# A nanobody interface on a PilZ domain-containing protein

A proline in a loop of the target, a PilZ domain-containing protein from Myxococcota, rests against aromatic side chains of the starting nanobody. Beside it lie strands whose backbone offers hydrogen bonds. The structures and binding effects described here all come from computation, with no experimental measurement.

Target sequence: MSEDTGAAATSTDPTASSWHLAWSRGGFARFVKVSDTALTLSSTVPSPPGSRIDATFVDAPQLGFRVKIHASRRQPDGTFVLEGRPIDLTREVRAHALALMAAPPPAAG

Starting nanobody: DVQLQESGGGLVQAGGSLRLSCAASGSVSLGNVAGWWRQAPGKEREFVARILGGSDTKLADSVKGRFTISIDSAENTLALQMNRLKPEDTAVYYCFAFWGGKYWGQGTQVTVSS

Backbone model:
């Protein structure tokens, strides 16, 4: 307990977002599962199977990749589970995605 | 074609204020991801502020409390209000939007004299 200035999270911003991705056509998503060949995403919007959509990282919008969607399932909470595969997944983009999945929402500082 | 056009840059004394504006063409929405980055000579482009979904804002720690980002969705314009400017805020400021693709403006110079 050596940090006085950061001992308690003092910000409770109700507009703070936990989204990882923004879609090029609008809407946001977060990673559920990531591998070299497959993505599972929780999304605010659906996407037709067969579509290809661009995404950018909300915390690093200069980074992005494309997803080929092969399934979209509506959830009871109004979100959608999207399954697809990444296209043009560079090492840098993959590392960023894995880091986001590894970091809990209340990051241990 | 220019999809994002910045304006409002210039020379200002330390402690002063400037308001940057970014006009987006009708084909580019600012309501998805929009923001401001800056680049000082000899440095990498760095994050300043962004807004998600027209309402969810984040600012770099170095500008919190001094800068405010906003969108006028009816006019399709993005603004950066910069108060209490410091010499270290001197940079070219770039507008960014993500809608159907990534778009960067050409930049507007902000120079803060001590």
């Amino acid at each position: 307990m050596s940090e006085d200035t950061g001992a308690a999270a003092t910000s409770t911003d109700p507009t703070a977002s936990s989204w990882h991705l923004a879609w090029s056509r609008g809407g946001f998503a977060r990673f559920v599962k990531v591998s070299d060949t497959a993505l599972t995403l929780s999304s605010t919007v659906p996407s037709p199977p067969g579509s290809r959509i661009d995404a950018t990282f909300v915390d690093a919008p200069q980074l992005g990749f494309r997803v080929k969607i092969h399934a979209s399932r509506r959830q009871p909470d109004g979100t959608f589970v999207l399954e697809g595969r990444p296209i043009d997944l560079t090492r840098e983009v993959r590392a960023h995605a894995l880091a986001l999945m590894a970091a809990p929402p209340p990051a241990a500082g | 074609d220019v999809q994002l056009q910045e304006s409002g840059g210039g020379l200002v004394q330390a402690g002063g204020s400037l308001r940057l504006s970014c006009a987006a063409s009708g084909s580019v929405s600012l309501g998805n991801v929009a923001g401001w980055w800056r680049q000082a000579p000899g440095k990498e482009r760095e994050f300043v502020a962004r807004i998600l979904g027209g309402s969810d804002t984040k600012l770099a720690d170095s500008v919190k409390g001094r800068f405010t980002i906003s969108i006028d969705s009816a006019e399709n314009t993005l603004a950066l209000q910069m108060n209490r400017l410091k010499p270290e805020d001197t940079a070219v400021y770039y507008c960014f939007a993500f809608w159907g693709g990534k778009y960067w403006g050409q930049g507007t110079q902000v120079t803060v004299s001590s």

Residues are numbered sequentially along each chain, without an antibody numbering scheme. The proline is target P61, contacted by binder W37 in the framework and F96 in CDR3, the third of the complementarity-determining loops. Every change is made to the binder, and each design is built on and compared with the running best, initially the starting nanobody.

## The strand around target W23 and its neighbours

The first design is D56->R/F98->V. In CDR2, binder D56 only grazes target T15 and S17, while F98 in CDR3 lies across target A22, W23, S24, A55 and T56. The result is a predicted loss. No reliable pose emerges; valine may be too short to cover that patch, although the charge reversal could also contribute.

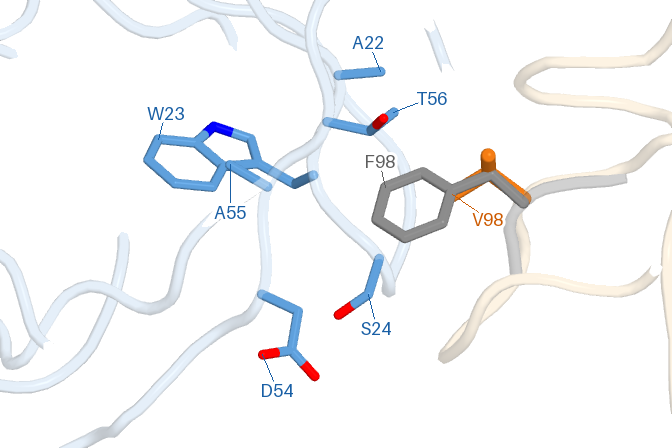
F98->V near target A22, W23, S24 and T56, with the old side chain gray, the new one orange and target residues blue. Each close-up shows one of several predicted models, with close polar atoms joined by dashes; the text goes by what most predictions agree on, which may be fewer bonds.

In N32->Y/W99->Y, the CDR1 asparagine being replaced hydrogen-bonds to the backbone of target W23, and the CDR3 tryptophan rests on target R25 and G26. The pair is predicted to improve binding and becomes the running best. In a shifted pose, binder Y32 covers target A22, G26, G27 and F28 and bonds to the backbone of W23 and G27, while Y99 has no stable partner. Binder K102 gains a bond to target T56, but G100 loses its backbone bond to target S24. The broad coverage by Y32 may explain the gain, though neither change is isolated.

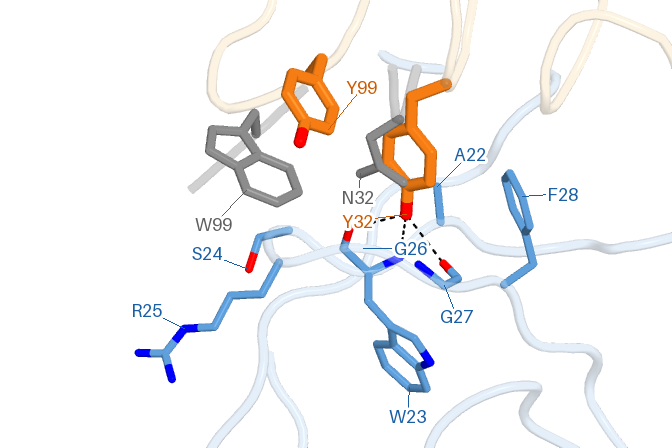
N32->Y/W99->Y beside the target segment from A22 to F28.

L52->F/K102->R alters a CDR2 leucine nestled against target W19, F28 and V58, and a CDR3 lysine that bonds to target T56 and the backbone of P61. A large loss is predicted, with no dependable pose. Both changes preserve chemical class while adding bulk, which suggests that shape matters at one or both sites.

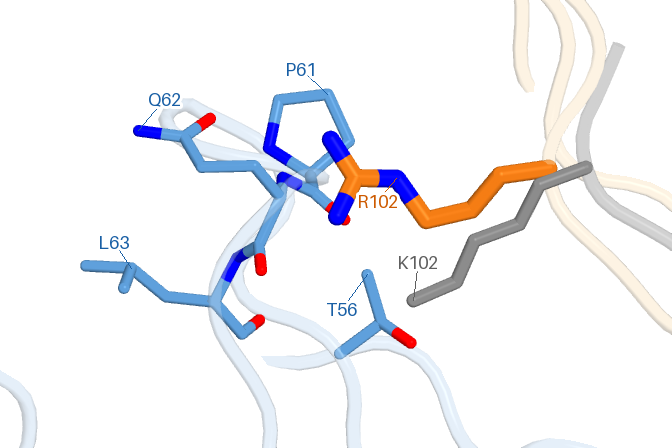
K102->R near target T56, P61, Q62 and L63.

Y32->N/G100->R removes the tyrosine spread over target A22 and G26 to F28, and replaces a CDR3 glycine that only brushes target S24. This brings a predicted gain, and both changes carry forward. The pose shifts again: binder N32 keeps the bonds to the backbone of target W23 and G27, and R100 restores the backbone pairing with target S24. Binder F98 regains target W23 and S24, and Y99 meets target R25. Since R100 bonds through its main chain, any benefit may come from a better seated loop more than from charge.

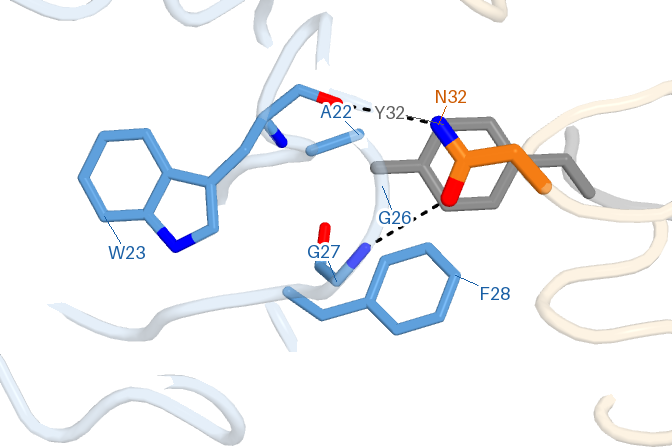
Y32->N beside target A22, W23, G27 and F28.

The next design, N32->L/F98->V, replaces that hydrogen-bonding asparagine and the phenylalanine lying on target A22, W23, S24 and T56. It is predicted to impair binding severely, and no credible complex forms. A leucine side chain cannot hydrogen-bond to the target backbone, a plausible cost, but V98 is again a suspect.

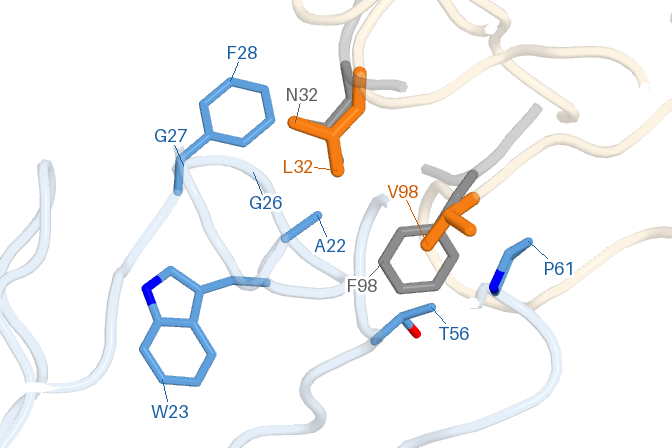
N32->L/F98->V with target A22, W23, G27, F28 and T56.

D56->S/F98->L changes the same phenylalanine, along with an aspartate at the fringe of target S17 and W19. Predicted binding is essentially unchanged, so the running best stands. Binder S56 remains peripheral, and L98 retains only target T56, with which K102 now makes contact without a hydrogen bond. An aromatic ring therefore appears dispensable at binder position 98.

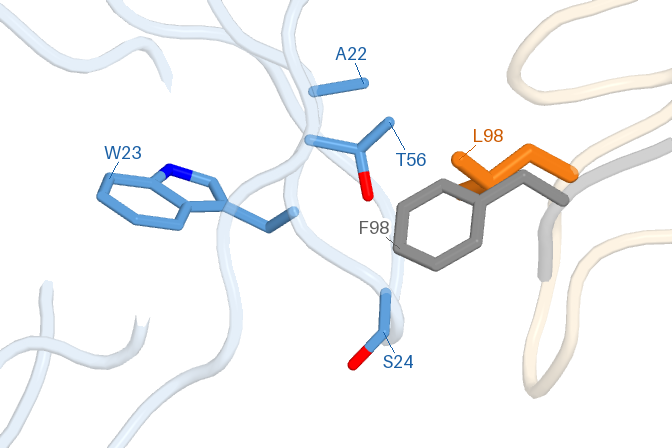
F98->L facing target A22, W23, S24 and T56.

## CDR3 and CDR2 around target P61 and V58

F96->V/Y99->L takes the rings from binder F96, which sits on target P61, and Y99, which lies along target R25 and G26. The predicted loss is large, and the binder finds no consistent placement. Aromatic faces pack well against proline and exposed glycine backbone, so either removal could be responsible.

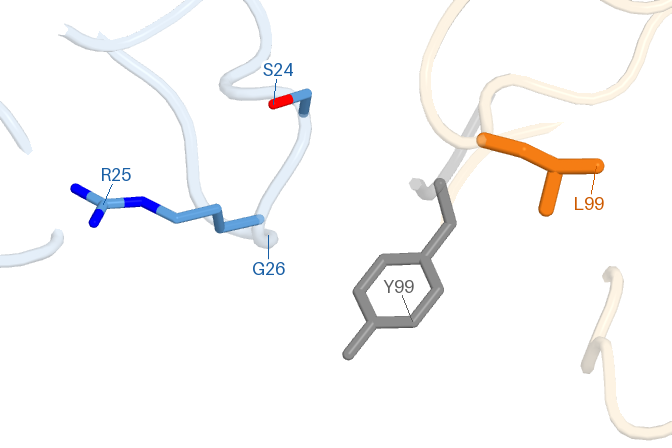
Y99->L near target S24, R25 and G26.

Within CDR2, L52->M/K58->H replaces the leucine on target W19, F28 and V58 and a lysine with no lasting target contact. Binding is predicted to be impaired. The pose moves, yet binder M52 keeps the same partners, H58 reaches target S17, and binder V33 and R50 gain target F28 and V58, respectively. These contacts do not explain the loss.

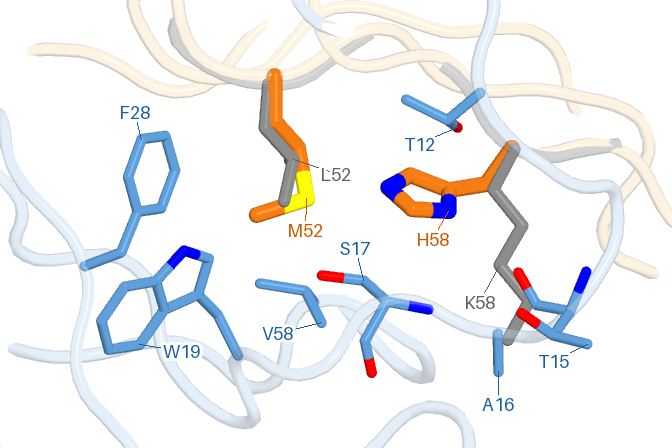
L52->M/K58->H with target S17, W19, F28 and V58.

R50->Y/L52->N pairs another change to that leucine with one to a CDR2 arginine that skims target S17 and V58. A large predicted loss follows, without a trustworthy pose. Asparagine is about the size of leucine but polar, and probably suits the hydrophobic patch poorly; the part played by Y50 is unresolved.

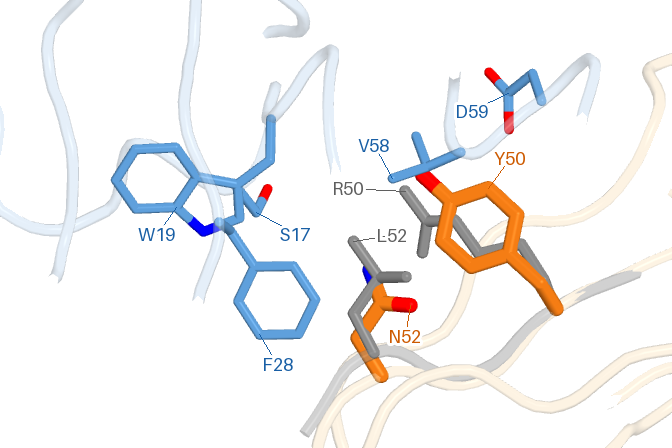
R50->Y/L52->N near target S17, W19, F28 and V58.

L52->Y/K58->Y puts tyrosine in place of both the leucine on target W19, F28 and V58 and the unengaged lysine. This is predicted to impair binding greatly. No pose is well supported, perhaps because a long ring with a polar tip fits the leucine's site badly, though Y58 may share the cost.

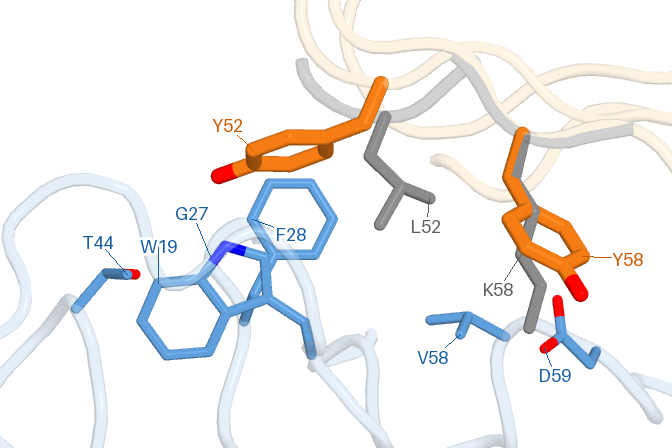
L52->Y/K58->Y near target W19, F28 and V58.

Back in CDR3, F96->V/F98->L shrinks the residues covering target P61 and target A22, W23, S24 and T56. The design suffers a large predicted loss and has no reliable pose. Because L98 was tolerated alongside S56, the likelier cause is the missing ring over the proline.

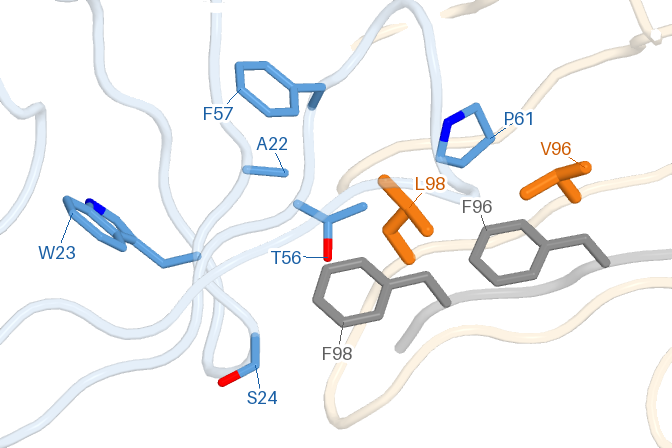
F96->V/F98->L with target A22, W23, T56 and P61.

F98->L/K102->R combines the same change over the target strands with replacement of the lysine bonded to target T56 and the P61 backbone. Here too the predicted loss is large, and the placement is uncertain. Arginine has now appeared in failed complexes with different partner changes, suggesting that its broad, flat tip cannot stand in for lysine's compact amine.

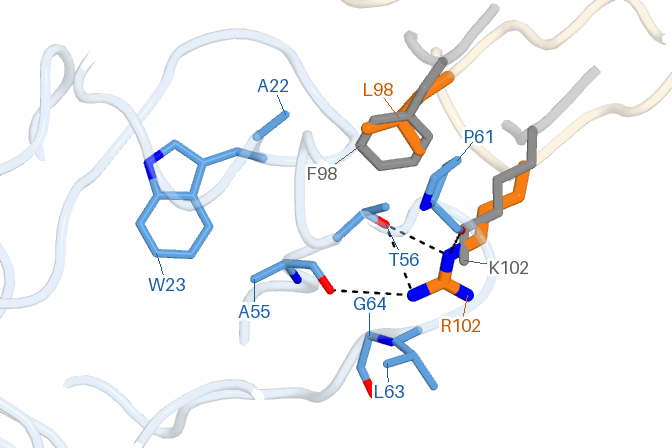
F98->L/K102->R with target W23, T56, P61 and L63.

In D56->I/F96->M, the outgoing aspartate lightly touches target S17 and W19, and the outgoing phenylalanine covers target P61. The pair is predicted to impair binding sharply, leaving no convincing complex. Flexible methionine may be a poor substitute for a flat ring, although a hydrophobic residue at the interface edge could also be unfavorable.

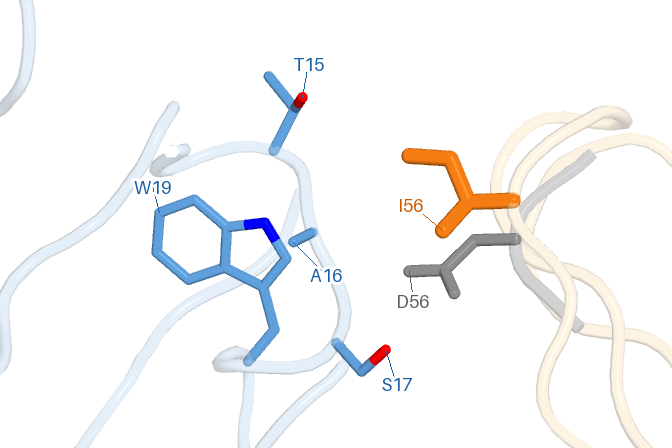
D56->I near target T15, A16, S17 and W19.

## CDR1 and the neighbouring loops

V33->F/F98->L changes a CDR1 valine in marginal contact with target A22 and F28, together with the phenylalanine on target A22, W23, S24 and T56. The outcome is a predicted gain, making this the running best. Binder F33 bridges target A22, V58 and P61, L98 contacts target S24 and T56, and K102 trades its bond to T56 for packing. As L98 brought no gain earlier, F33 probably supplies the benefit by filling hydrophobic space, possibly helped by its smaller neighbour.

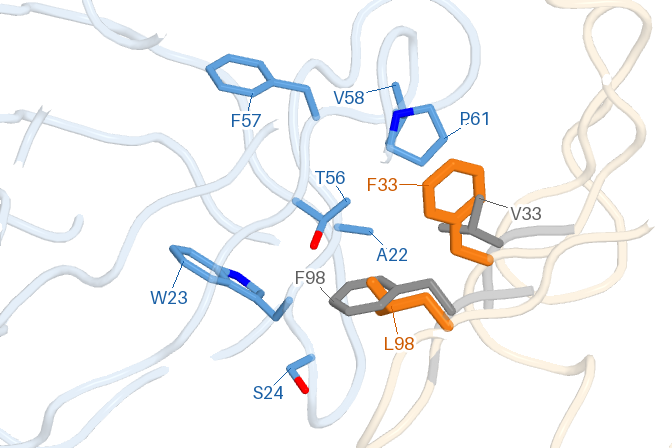
V33->F/F98->L with target A22, S24, T56, V58 and P61.

F33->Y/L98->M revisits both residues, the ring spanning target A22, V58 and P61 and the leucine on target S24 and T56. A large loss is predicted. Binder Y33 bonds to the backbone of target V58 but leaves P61, while M98 moves onto target A22, W23 and S24 and leaves T56. The added hydrogen bond apparently cannot repay the lost packing.

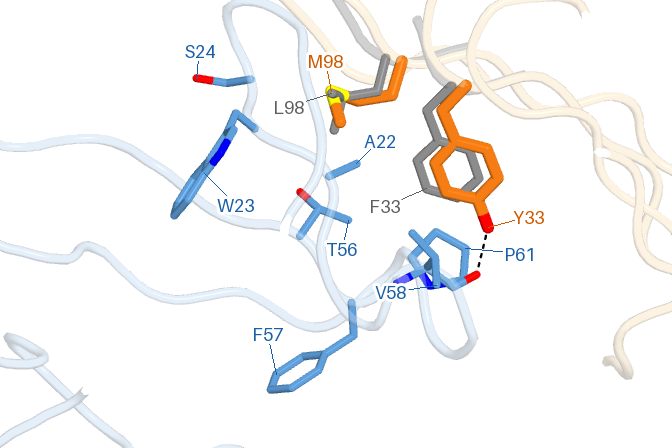
F33->Y/L98->M with target A22, W23, S24, T56, V58 and P61.

L52->F/G53->Q enlarges adjacent CDR2 residues, the leucine on target W19, F28 and V58 and a glycine just touching target F28. Binding is predicted to be much impaired, and no pose can be trusted. The extra bulk may crowd the patch, or the loop may need glycine's backbone freedom.

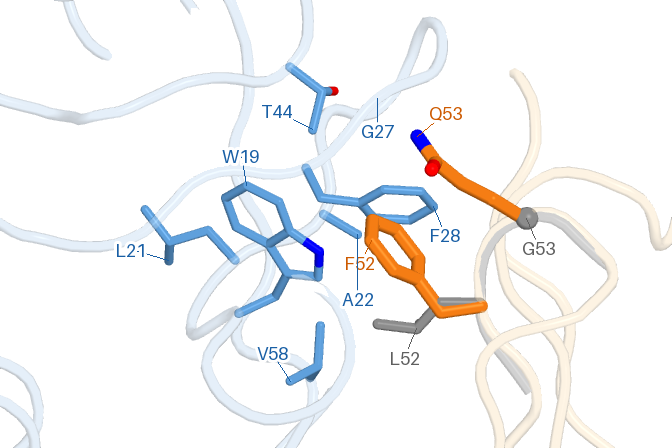
L52->F/G53->Q near target W19, F28 and V58.

L52->F/L98->Y exchanges that leucine and the one on target S24 and T56 for aromatic residues. This gives a predicted loss. Binder F52 keeps the leucine's partners, so a ring can be accommodated, and Y98 spreads over target A22 to S24, A55 and T56, bonding to the S24 backbone. However, binder F33 loses target P61, N32 loses target F28, and R100 approaches the like-charged target R25. These disturbances may outweigh the added contact.

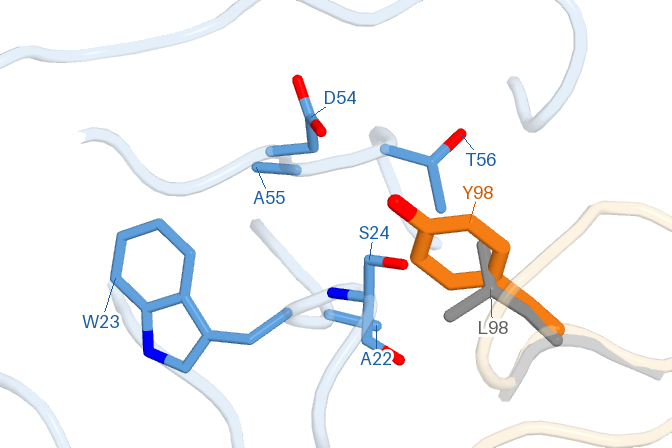
L98->Y facing target A22, W23, S24, A55 and T56.

R50->W/Y99->V replaces an arginine that now has no persistent target contact and the tyrosine along target R25 and G26. The predicted loss is large, with no credible pose. Valine may cover that turn too poorly, or tryptophan may intrude on the interface.

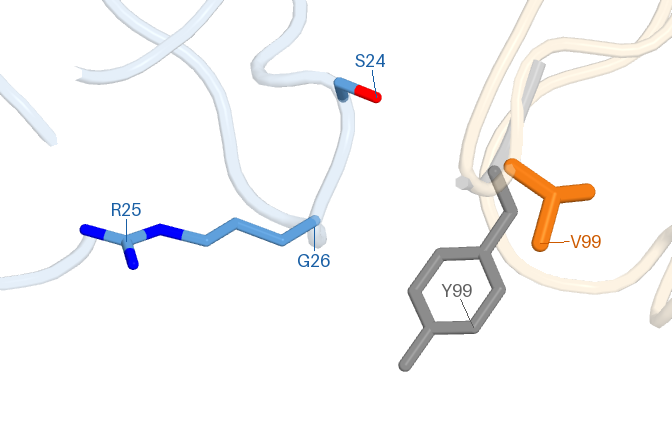
Y99->V near target S24, R25 and G26.

N32->Q/F96->V lengthens the amide that bonds to the backbone of target W23 and G27 and removes the ring on target P61. It is predicted to impair binding heavily and yields no dependable complex. Every design containing V96 has fared this way, so the effect of glutamine cannot be separated.

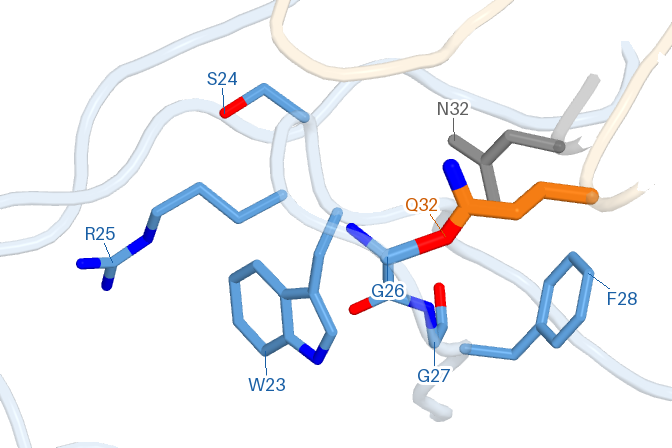
N32->Q beside target W23, G26, G27 and F28.

## What the target wants from a binder

The best design overall differs from the start by V33->F/F98->L/W99->Y/G100->R. It shows a large predicted gain over the starting nanobody, although its modelled interface is only moderately certain.

Final nanobody: DVQLQESGGGLVQAGGSLRLSCAASGSVSLGNFAGWWRQAPGKEREFVARILGGSDTKLADSVKGRFTISIDSAENTLALQMNRLKPEDTAVYYCFALYRGKYWGQGTQVTVSS

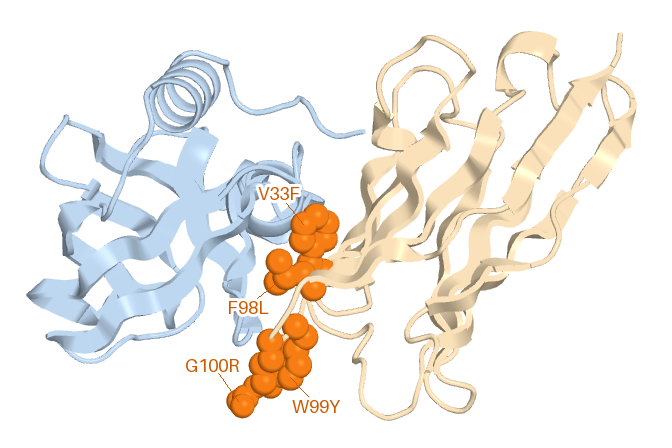
The final complex, with the target pale blue, the binder pale orange and side chains that differ from the start as orange spheres.

The predictions favor an aromatic enclosure for target P61, formed by binder F33, F96 and the framework residues W37 and W104. Phenylalanine is preferred at binder positions 33 and 96, and leucine at position 52, against target W19, F28 and V58. Binder position 98 accepts leucine or phenylalanine near target S24 and T56, and position 99 favors a ring along target R25 and G26.

The favored polar contacts mostly involve the target backbone: binder N32 bonds to W23 and G27, the main chain of binder R100 to S24, and binder K102 to P61. Position 32 appears to need a side chain capable of hydrogen bonding, and position 102 prefers lysine.

Since the changes came in pairs, individual preferences remain inferences. The predictions argue against removing the rings at binder positions 96 and 99, placing valine at 98 or arginine at 102, and making position 52 polar or bulkier. They also disfavor extra hydrogen bonds that come at the expense of packing around target P61.